User: The target is flavodoxin: MRRLLIVHHTPSPHMQEMFEAVVSGATDPEIEGVEVVRRPALTVSPIEMLEADGYLLGTPANLGYISGALKHAFDVCYYLCLDTTRGRSFGAYIHGNEGTEGAERAVDAITTGLGWVQAAETVVVMGKPSKADIEACWNLGATVAAQLMG

The starting minibinder is: GEAEEIAAMARALEGLSHEELAEMLVASVKAVAPVAQDEELAERMLRFLDRFTPAELRKALARYRYHHQ

Predicted complex (target, then binder):
């Protein structure tokens, strides 16, 4: 059984809508042998990060950066993960109302340093998510989960 | 540099048992993330660390301490 860990900070209705779409895609019945584990970034444990076969990262673009919750998870776990998680797949979804570039760069910098492999294009949404945005979130979840099938 | 300092810190940990190294690493992580304390998760992490040699644990512990000093 392969494990996909969704580490997310979901403080708003827009993030909730995106998160639910990602979870729905990742848990599609056609994807076999993949267990989806979802954890708020504030409560994810280091061992859960170490044990996951792949990751989905969800964050608002707070104050030009990723959420403090997601940053904290990485502050705790980054140097534990360097030797053991290299090459694992990830995807990300980001929501902002004024700008997302700083959050995009932060996710890219952290995951590049960890040697994680981007499995799908980051879904970036400004303002109210459109139907197409929600579909992209679904596809993101499905794509990352499907890559873990053994 | 960083690699040399970490290696020196790992050498200072020679002589400690696998159990001692694993417990020290878990304790170091708990000190960084005190709000997420959970005994069951700590025990799970100790079991995960069984897969590593003492030399690997010395390096992991030294690296973690170096970056949180």
């Amino acid at each position: 059984m392969r494990r996909l860990l969704i580490v997310h900070h979901t403080p708003s209705p827009h993030m909730q809508e995106m998160f639910e779409a990602v979870v729905s895609g990742a848990t599609d019945p056609e994807i076999e042998g993949v267990e989806v584990v979802r954890r708020p970034a504030l409560t994810v444990s280091p061992i859960e990060m170490l044990e996951a076969d792949g990751y989905l990262l969800g964050t608002p673009a707070n104050l030009g950066y990723i959420s403090g919750a997601l940053k904290h998870a990485f502050d705790v776990c980054y140097y534990l993960c360097l030797d053991t998680t290299r090459g694992r797949s990830f995807g990300a979804y980001i929501h902002g109302n004024e700008g997302t570039e700083g959050a995009e760069r932060a996710v890219d910098a952290i995951t590049t340093g960890l040697g994680w492999v981007q499995a799908a294009e980051t879904v970036v949404v400004m303002g109210k998510p459109s139907k197409a945005d929600i579909e992209a979130c679904w596809n993101l979840g499905a794509t990352v989960a499907a890559q873990l099938m053994g | 540099g960083e690699a040399e300092e970490i290696a020196a810190m790992a050498r200072a940990l020679e002589g400690l048992s696998h159990e001692e190294l694993a417990e020290m690493l878990v304790a170091s992580v708990k000190a960084v993330a005190p709000v997420a304390q959970d005994e069951e998760l700590a025990e799970r992490m100790l079991r995960f660390l069984d897969r590593f040699t003492p030399a690997e644990l010395r390096k992991a512990l030294a690296r973690y301490r170096y970056h949180h000093q």

All structures and outcomes here are computed rather than measured, with each effect judged by comparing predicted interfaces. What does Y64V do?

Reply: Predicted affinity falls with Y64V. In the parent sequence, Tyr64 on binder helix 4 hydrogen-bonds to the backbone of target Val76 and rests against target Leu80. Valine has neither the hydroxyl nor the reach, which may be why the model cannot place this variant reliably. Tyrosine stays.

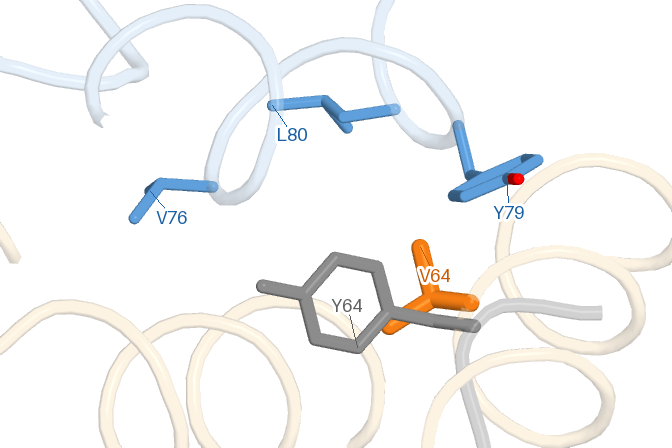
Y64V is shown with the old side chain in gray, the new one in orange, and target Val76, Tyr79 and Leu80 in blue. Dashes in these pictures mark polar contacts in a single prediction; the description keeps to bonds found in a majority of the models.

User: What about A12G/M45L/L61V?

Reply: This variant is far less likely to bind, by the model, and is dropped. Binder Met45, on helix 3, lies against target Ile47 and Leu80, while binder Ala12 and Leu61, on helices 1 and 4, make no lasting target contact. No dependable complex emerges after the change. Glycine and the smaller valine could loosen the binder's own fold, but the mutations cannot be separated here.

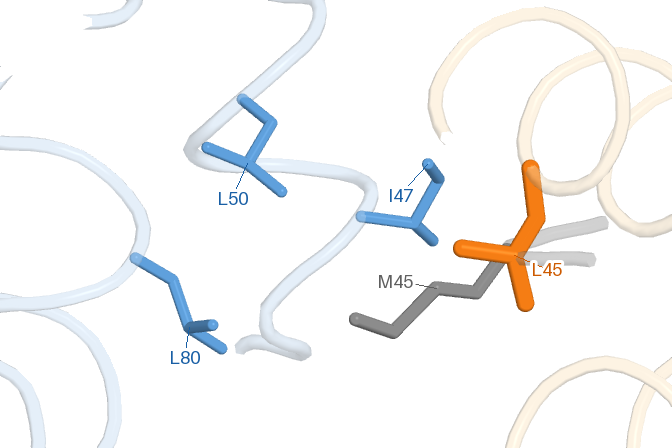
M45L appears beside target Ile47, Leu50 and Leu80.

User: How does L25M fare?

Reply: L25M is predicted to diminish binding greatly. Leu25, on binder helix 2, meets target Leu80, and with methionine the binding arrangement becomes uncertain. Both side chains are hydrophobic, so leucine's branched, less flexible shape probably matters. The parent sequence is kept.

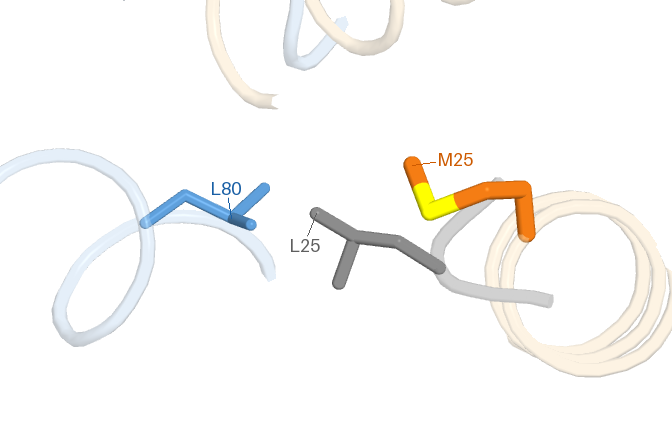
L25M is shown near target Leu80, with the variant laid onto the parent's pose.

User: And V32N/R44Q/R63H?

Reply: Predicted affinity falls steeply, so these mutations are left behind. Binder Val32, on helix 2, touches target Val76. Binder Arg44, on helix 3, leans on target Ile47 and forms a salt bridge with Glu51, despite the target's like-charged Arg3 nearby. Binder Arg63, on helix 4, pairs with target Asp83. The variant has no reliable placement, plausibly because it gives up those charge pairs while making a hydrophobic contact polar.

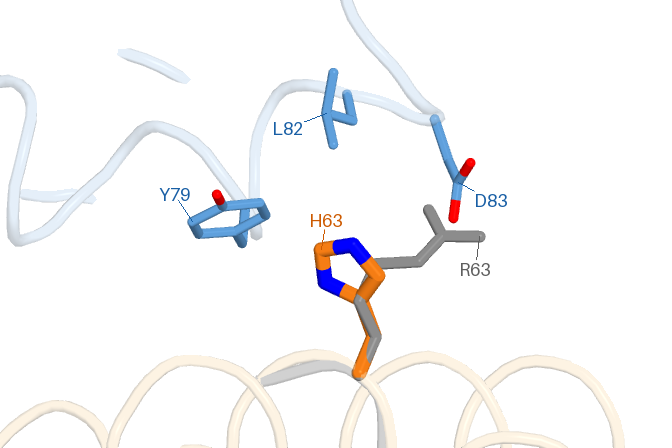
R63H is overlaid on the parent's pose beside target Tyr79, Leu82 and Asp83.

User: What happens with A33S?

Reply: A33S is predicted to boost binding, and it joins the parent sequence. Binder position 33 lies in the loop after helix 2 and touches target Val76 as either alanine or serine, so the contacts do not explain the gain. The added hydroxyl might favor a useful loop shape.

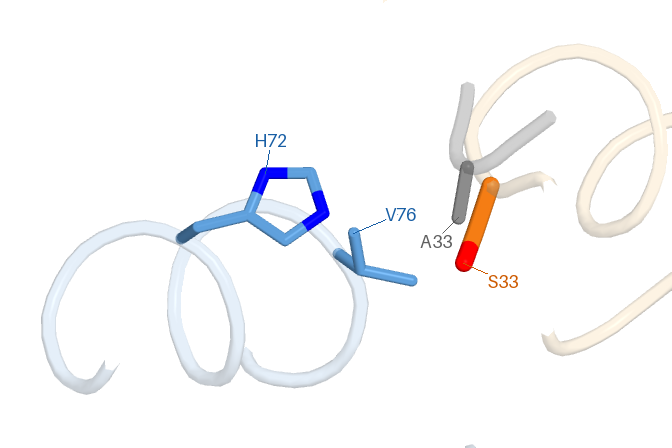
A33S is shown with target His72 and Val76.

User: What does V32L do?

Reply: With V32L the design is less likely to bind, by the model. Binder Val32 sits against target Val76, whereas leucine only grazes that residue and target His72. The longer side chain seems to fit this spot less well than compact valine, which is retained.

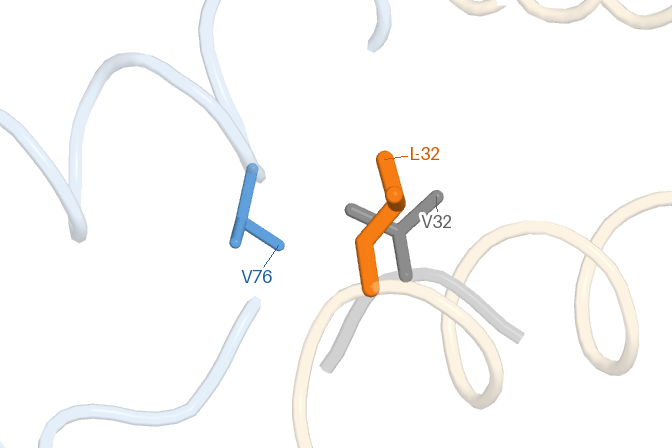
V32L appears next to target Val76.

User: What about M45L alone?

Reply: Predicted affinity is about unchanged, and the parent sequence keeps methionine. Leucine holds on to target Ile47 but loses Leu80. Binder Phe52 also parts from target Thr84, and binder Tyr64 from target Tyr79. This tolerance suggests that the earlier A12G/M45L/L61V result owed more to the other mutations or to the combination, although that variant lacked binder Ser33.

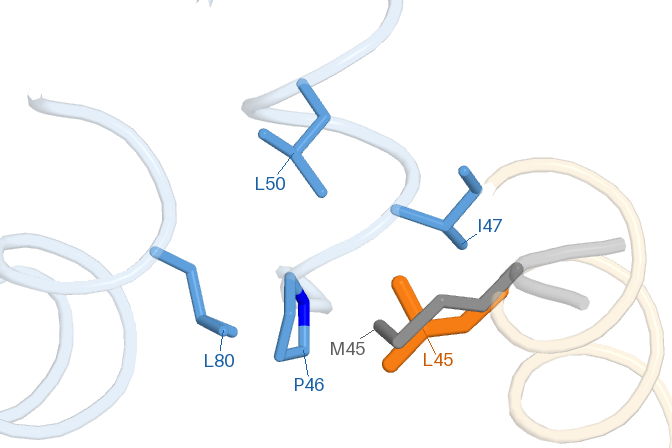
M45L is shown among target Pro46, Ile47, Leu50 and Leu80.

User: How does V29D/V32R/M45I compare?

Reply: It is predicted to diminish binding severely and is discarded. Val29, on binder helix 2, nestles against target Pro46 and Leu80. Binder Val32 covers target Val76, and binder Met45 reaches target Ile47 and Leu80. The model finds no convincing complex for the variant. Burying charges against this nonpolar surface is a likely cost, though isoleucine may contribute too.

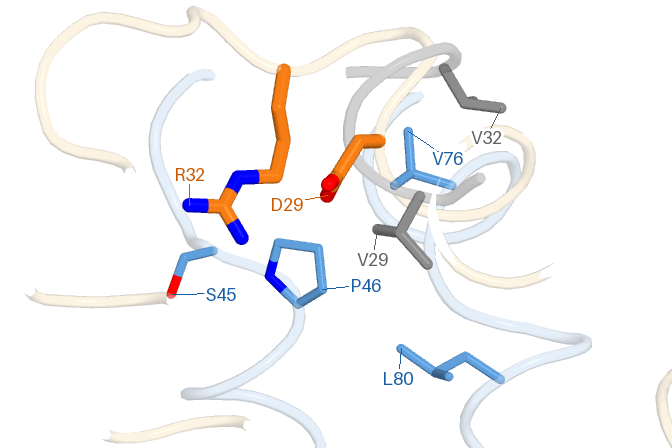
V29D and V32R are laid onto the parent's pose near target Ser45, Pro46, Val76 and Leu80.

User: And V29L/R44Q/F48M?

Reply: Predicted affinity falls sharply, leaving the parent sequence as it is. Phe48, on binder helix 3, spreads across target Ile47, Leu50, Glu51 and Thr84. The variant removes that broad ring, enlarges the side chain facing target Pro46 and Leu80, and gives up the salt bridge to target Glu51. Any of these could account for its uncertain placement.

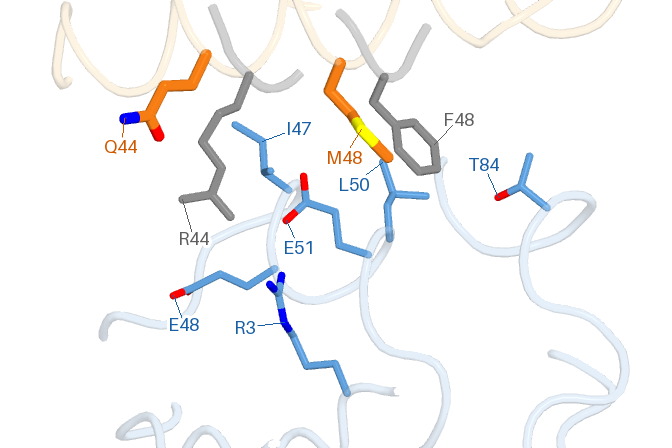
F48M and R44Q are shown with target Arg3, Ile47, Glu48, Leu50, Glu51 and Thr84.

User: What comes of L25A/R44K?

Reply: By the model, this variant is much less likely to bind, and it is not kept. Alanine is probably too short to replace binder Leu25 against target Leu80. Lysine preserves the charge of binder Arg44 but may not reproduce its fit along target Ile47 and Glu51. With no trustworthy complex, neither explanation can be singled out.

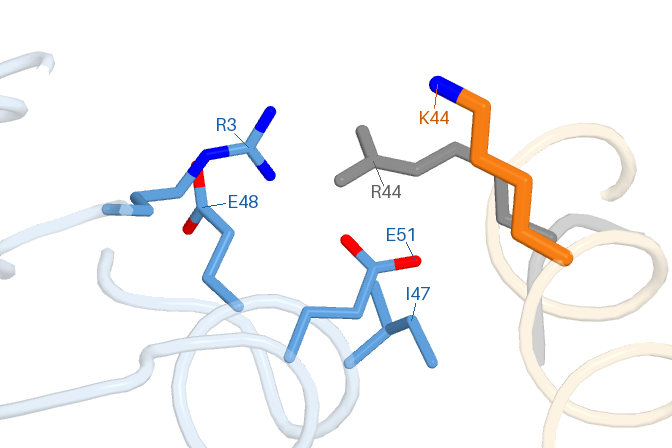
R44K appears beside target Arg3, Ile47, Glu48 and Glu51.

User: What does V35A do?

Reply: V35A leaves predicted affinity roughly level. In the binder's loop, Val35 contacts target Thr43, while alanine contacts target Ser45 instead. One modest contact seems to substitute for another, and the parent sequence retains valine.

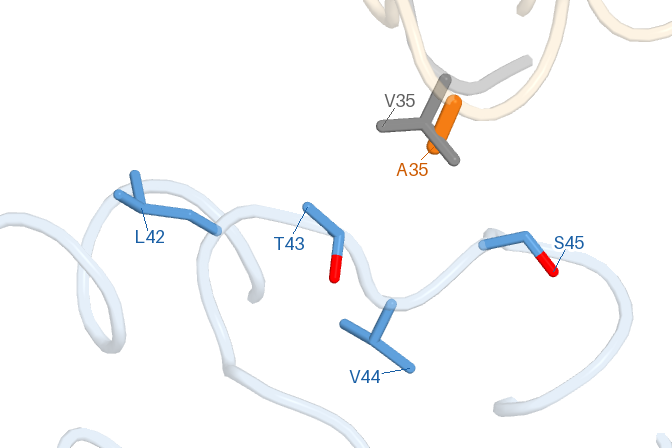
V35A is shown along target Leu42, Thr43, Val44 and Ser45.

User: How about P34G/M45L/A60L?

Reply: Predicted affinity rises, and this variant becomes the parent sequence. Binder loop position 34 has no steady target contact as proline or glycine. Binder Leu45 keeps target Ile47 but loses Leu80, and Leu60 on binder helix 4 brushes target Tyr79 and Leu80, where alanine had no lasting contact.

Elsewhere, the backbone of binder Ser33 gains a hydrogen bond to target His72, as binder His67 does to target Tyr79. Binder Val35 and Phe52 lose target Thr43 and Thr84, respectively. Since M45L alone is neutral, a more flexible loop or the larger residue at position 60 may be responsible, but neither is isolated.

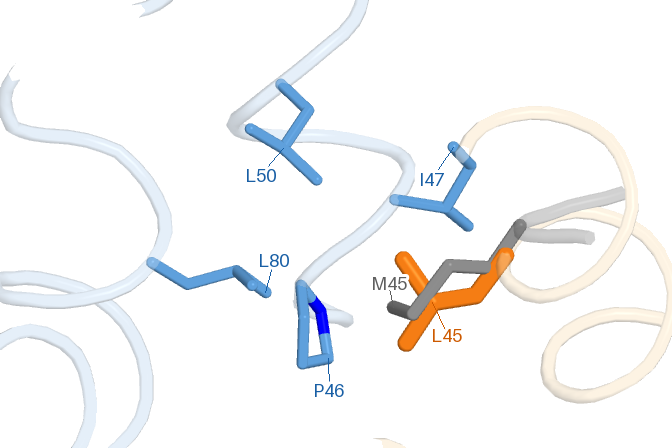
M45L appears with target Pro46, Ile47, Leu50 and Leu80.

User: What happens with L25Y/S33A/L45G?

Reply: These mutations are predicted to diminish binding heavily and are not adopted. In the parent sequence, Leu25 meets target Leu80, Ser33 engages target His72 and Val76, and Leu45 lies on target Ile47. The variant cannot be positioned with confidence. Glycine may leave a cavity and tyrosine may crowd its neighbors, while alanine reverses an earlier favorable mutation.

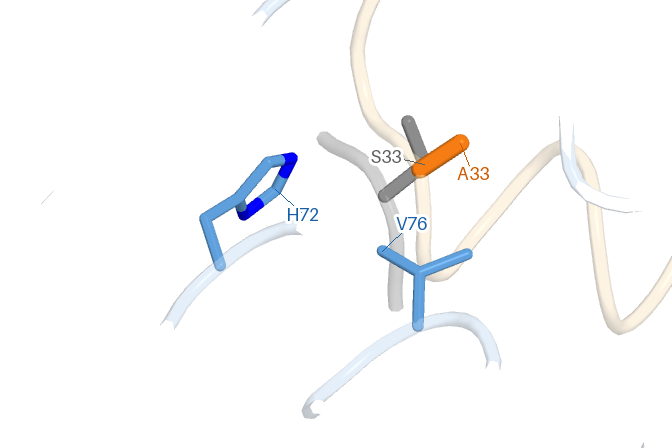
S33A is shown beside target His72 and Val76.

User: And A36M/L45M?

Reply: This pair makes the design more likely to bind, by the model, and both mutations enter the parent sequence. In the binder's loop, Met36 reaches target Pro46, where alanine had no steady contact. Restored binder Met45 touches target Leu80 as well as Ile47.

Binder Val35 gains target Thr43 and Ser45, and binder Arg44 settles against target Glu51. In exchange, binder Val32 and Ser33 leave target Val76, and the hydrogen bond to target His72 disappears. Better hydrophobic coverage around target Pro46 is a plausible reason for the gain, with the credit belonging to the pair.

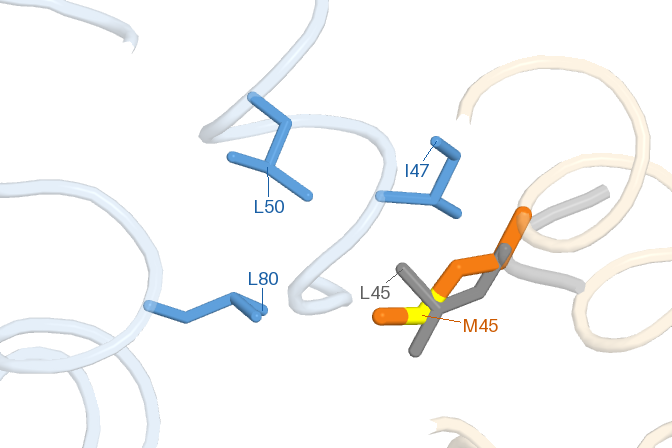
L45M appears against target Ile47, Leu50 and Leu80.

User: What does L60K do?

Reply: The variant is about as likely to bind as its parent, by the model. Binder Leu60 rests on target Leu80, whereas lysine hydrogen-bonds to target Thr84 and the backbones of Leu80 and Leu82. Meanwhile, binder Arg63 loses its hydrogen bond to the backbone of target Tyr79. The gains and losses appear to cancel, and leucine stays.

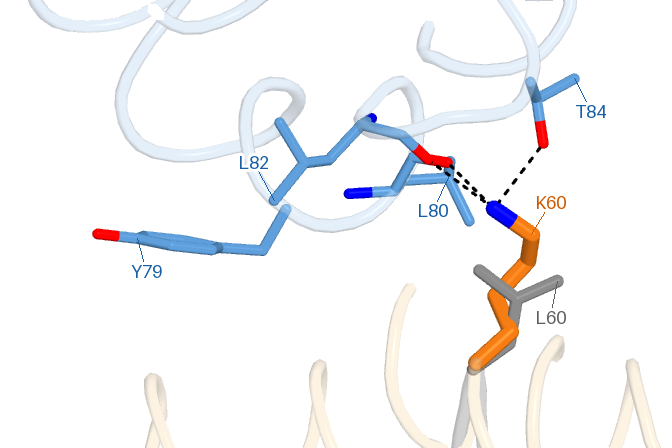
L60K is shown with target Tyr79, Leu80, Leu82 and Thr84.

User: How does S33A/L41K/R63L fare?

Reply: Predicted affinity falls, and the parent sequence stands. Binder position 33 touches target Pro46 either way. On binder helix 3, Leu41 contacts target Ile47, and lysine adds target Ser45 and Glu48. Binder Leu63 still touches target Tyr79 but loses arginine's hydrogen bond to that backbone, its contact with target Leu82 and its salt bridge to target Asp83.

Contacts around the loop shift too: binder Met36 trades target Pro46 for Val44 and Val76, binder Val35 loses its partners, and binder Val32 regains target Val76. Losing arginine's polar interactions is a reasonable but unproven cause.

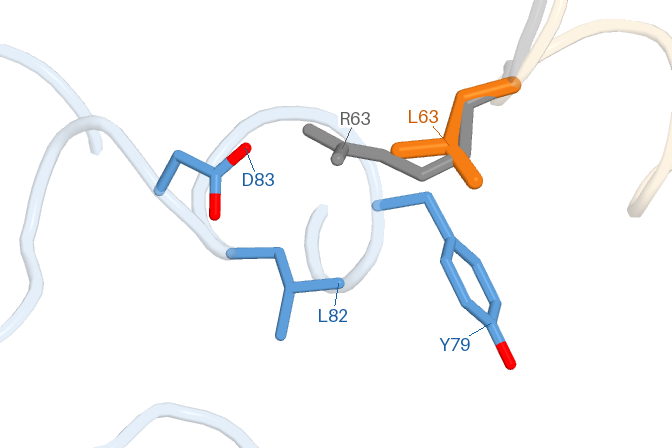
R63L appears near target Tyr79, Leu82 and Asp83.

User: What about M36L/F48I/R63V?

Reply: The model makes this variant far less likely to bind, so it is set aside. The mutations shorten the side chain reaching target Pro46, remove the ring spanning target Ile47, Leu50, Glu51 and Thr84, and take away the charge paired with target Asp83. No reliable arrangement remains, perhaps because separate parts of the interface are disturbed together.

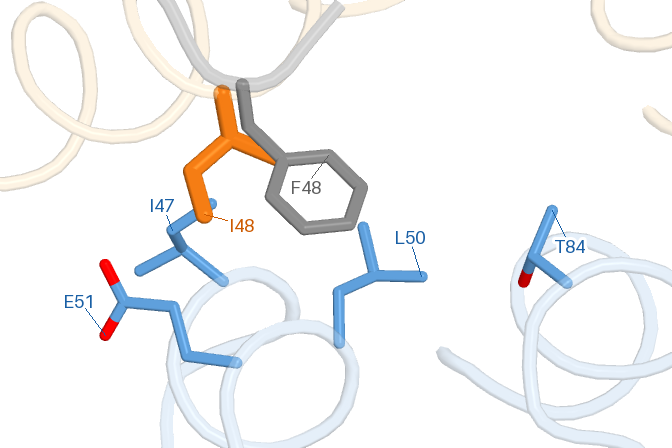
F48I is shown among target Ile47, Leu50, Glu51 and Thr84.

User: What comes of L25F/L41Y?

Reply: L25F/L41Y is predicted to diminish binding and is not carried forward. Binder Phe25 preserves leucine's contact with target Leu80, and binder Tyr41 adds target Ser45 and Glu48 to Ile47. Binder Val32 gains target Val76, and binder Met45 gains target Pro46. However, binder Val29 and Met45 both lose target Leu80, and binder Arg44 no longer lies snugly against target Glu51. The bulkier rings may displace their neighbors from more valuable contacts.

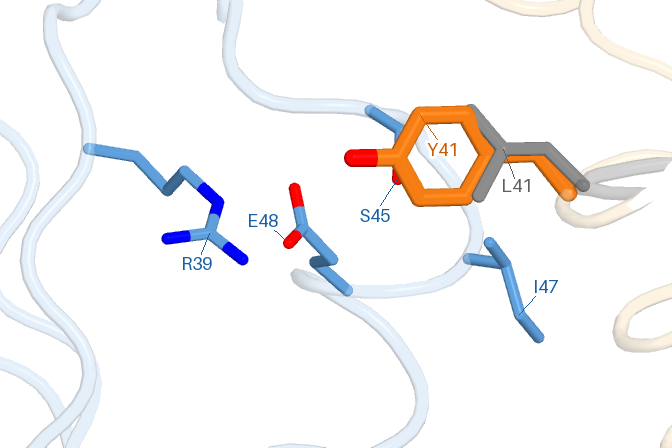
L41Y appears with target Arg39, Ser45, Ile47 and Glu48.

User: And L25F/V29D?

Reply: Predicted affinity falls a long way, and the parent sequence is retained. Binder Leu25 and Val29 both meet target Leu80, with the valine also touching target Pro46, but the variant's placement is unresolved. L25F still allows a defined complex alongside L41Y, so suspicion rests mainly on aspartate's charge facing a nonpolar patch.

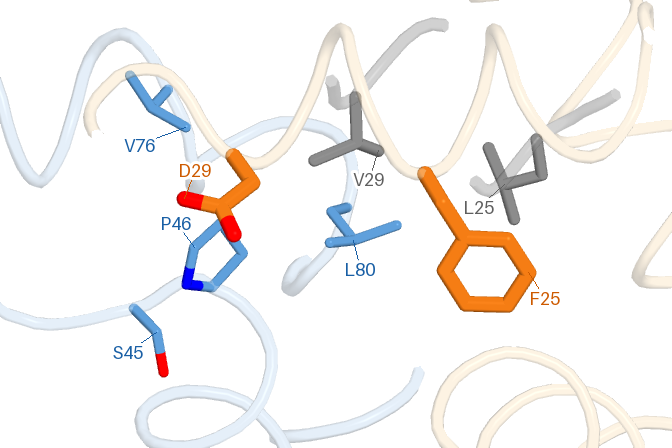
V29D and L25F are overlaid on the parent's pose beside target Ser45, Pro46, Val76 and Leu80.

User: Which design is best overall?

Reply: The best carries A33S/P34G/A36M/A60L relative to the start. By the model it is far more likely to bind than the starting design, and its interface is predicted with confidence.

Its sequence is: GEAEEIAAMARALEGLSHEELAEMLVASVKAVSGVMQDEELAERMLRFLDRFTPAELRKLLARYRYHHQ

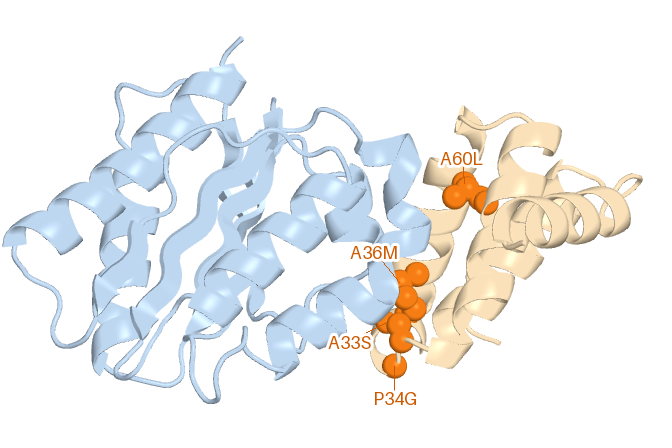
The whole final complex shows the target in pale blue and the binder in pale orange, with side chains that differ from the start as orange spheres.

User: What does this target want from a binder?

Reply: The predictions favor closely fitted hydrophobic side chains over target Pro46, Ile47 and Leu80. Binder Leu25, Val29, Leu41, Met45 and the aromatic Phe48 supply that core, with leucine tolerated at position 45. Around it, they favor binder Tyr64 hydrogen-bonding to the backbone of target Val76, and binder Arg44 and Arg63 pairing with target Glu51 and Asp83. Binder Lys59 also pairs with that aspartate. Single mutations support Leu25 and Tyr64 directly, while the case for binder positions 29, 41, 44, 48 and 63 rests on contacts and combined mutations.

In the binder's loop, the predictions favor serine at 33 and, as parts of combinations, glycine at 34 and methionine at 36. Position 35 accepts valine or alanine, and position 60 on helix 4 accepts leucine or lysine. They disfavor replacing binder Leu25, lengthening Val32, putting charges at 29 and 32, adding rings at 25 and 41 together, and stripping away the aromatic side chains or arginines that already engage the target.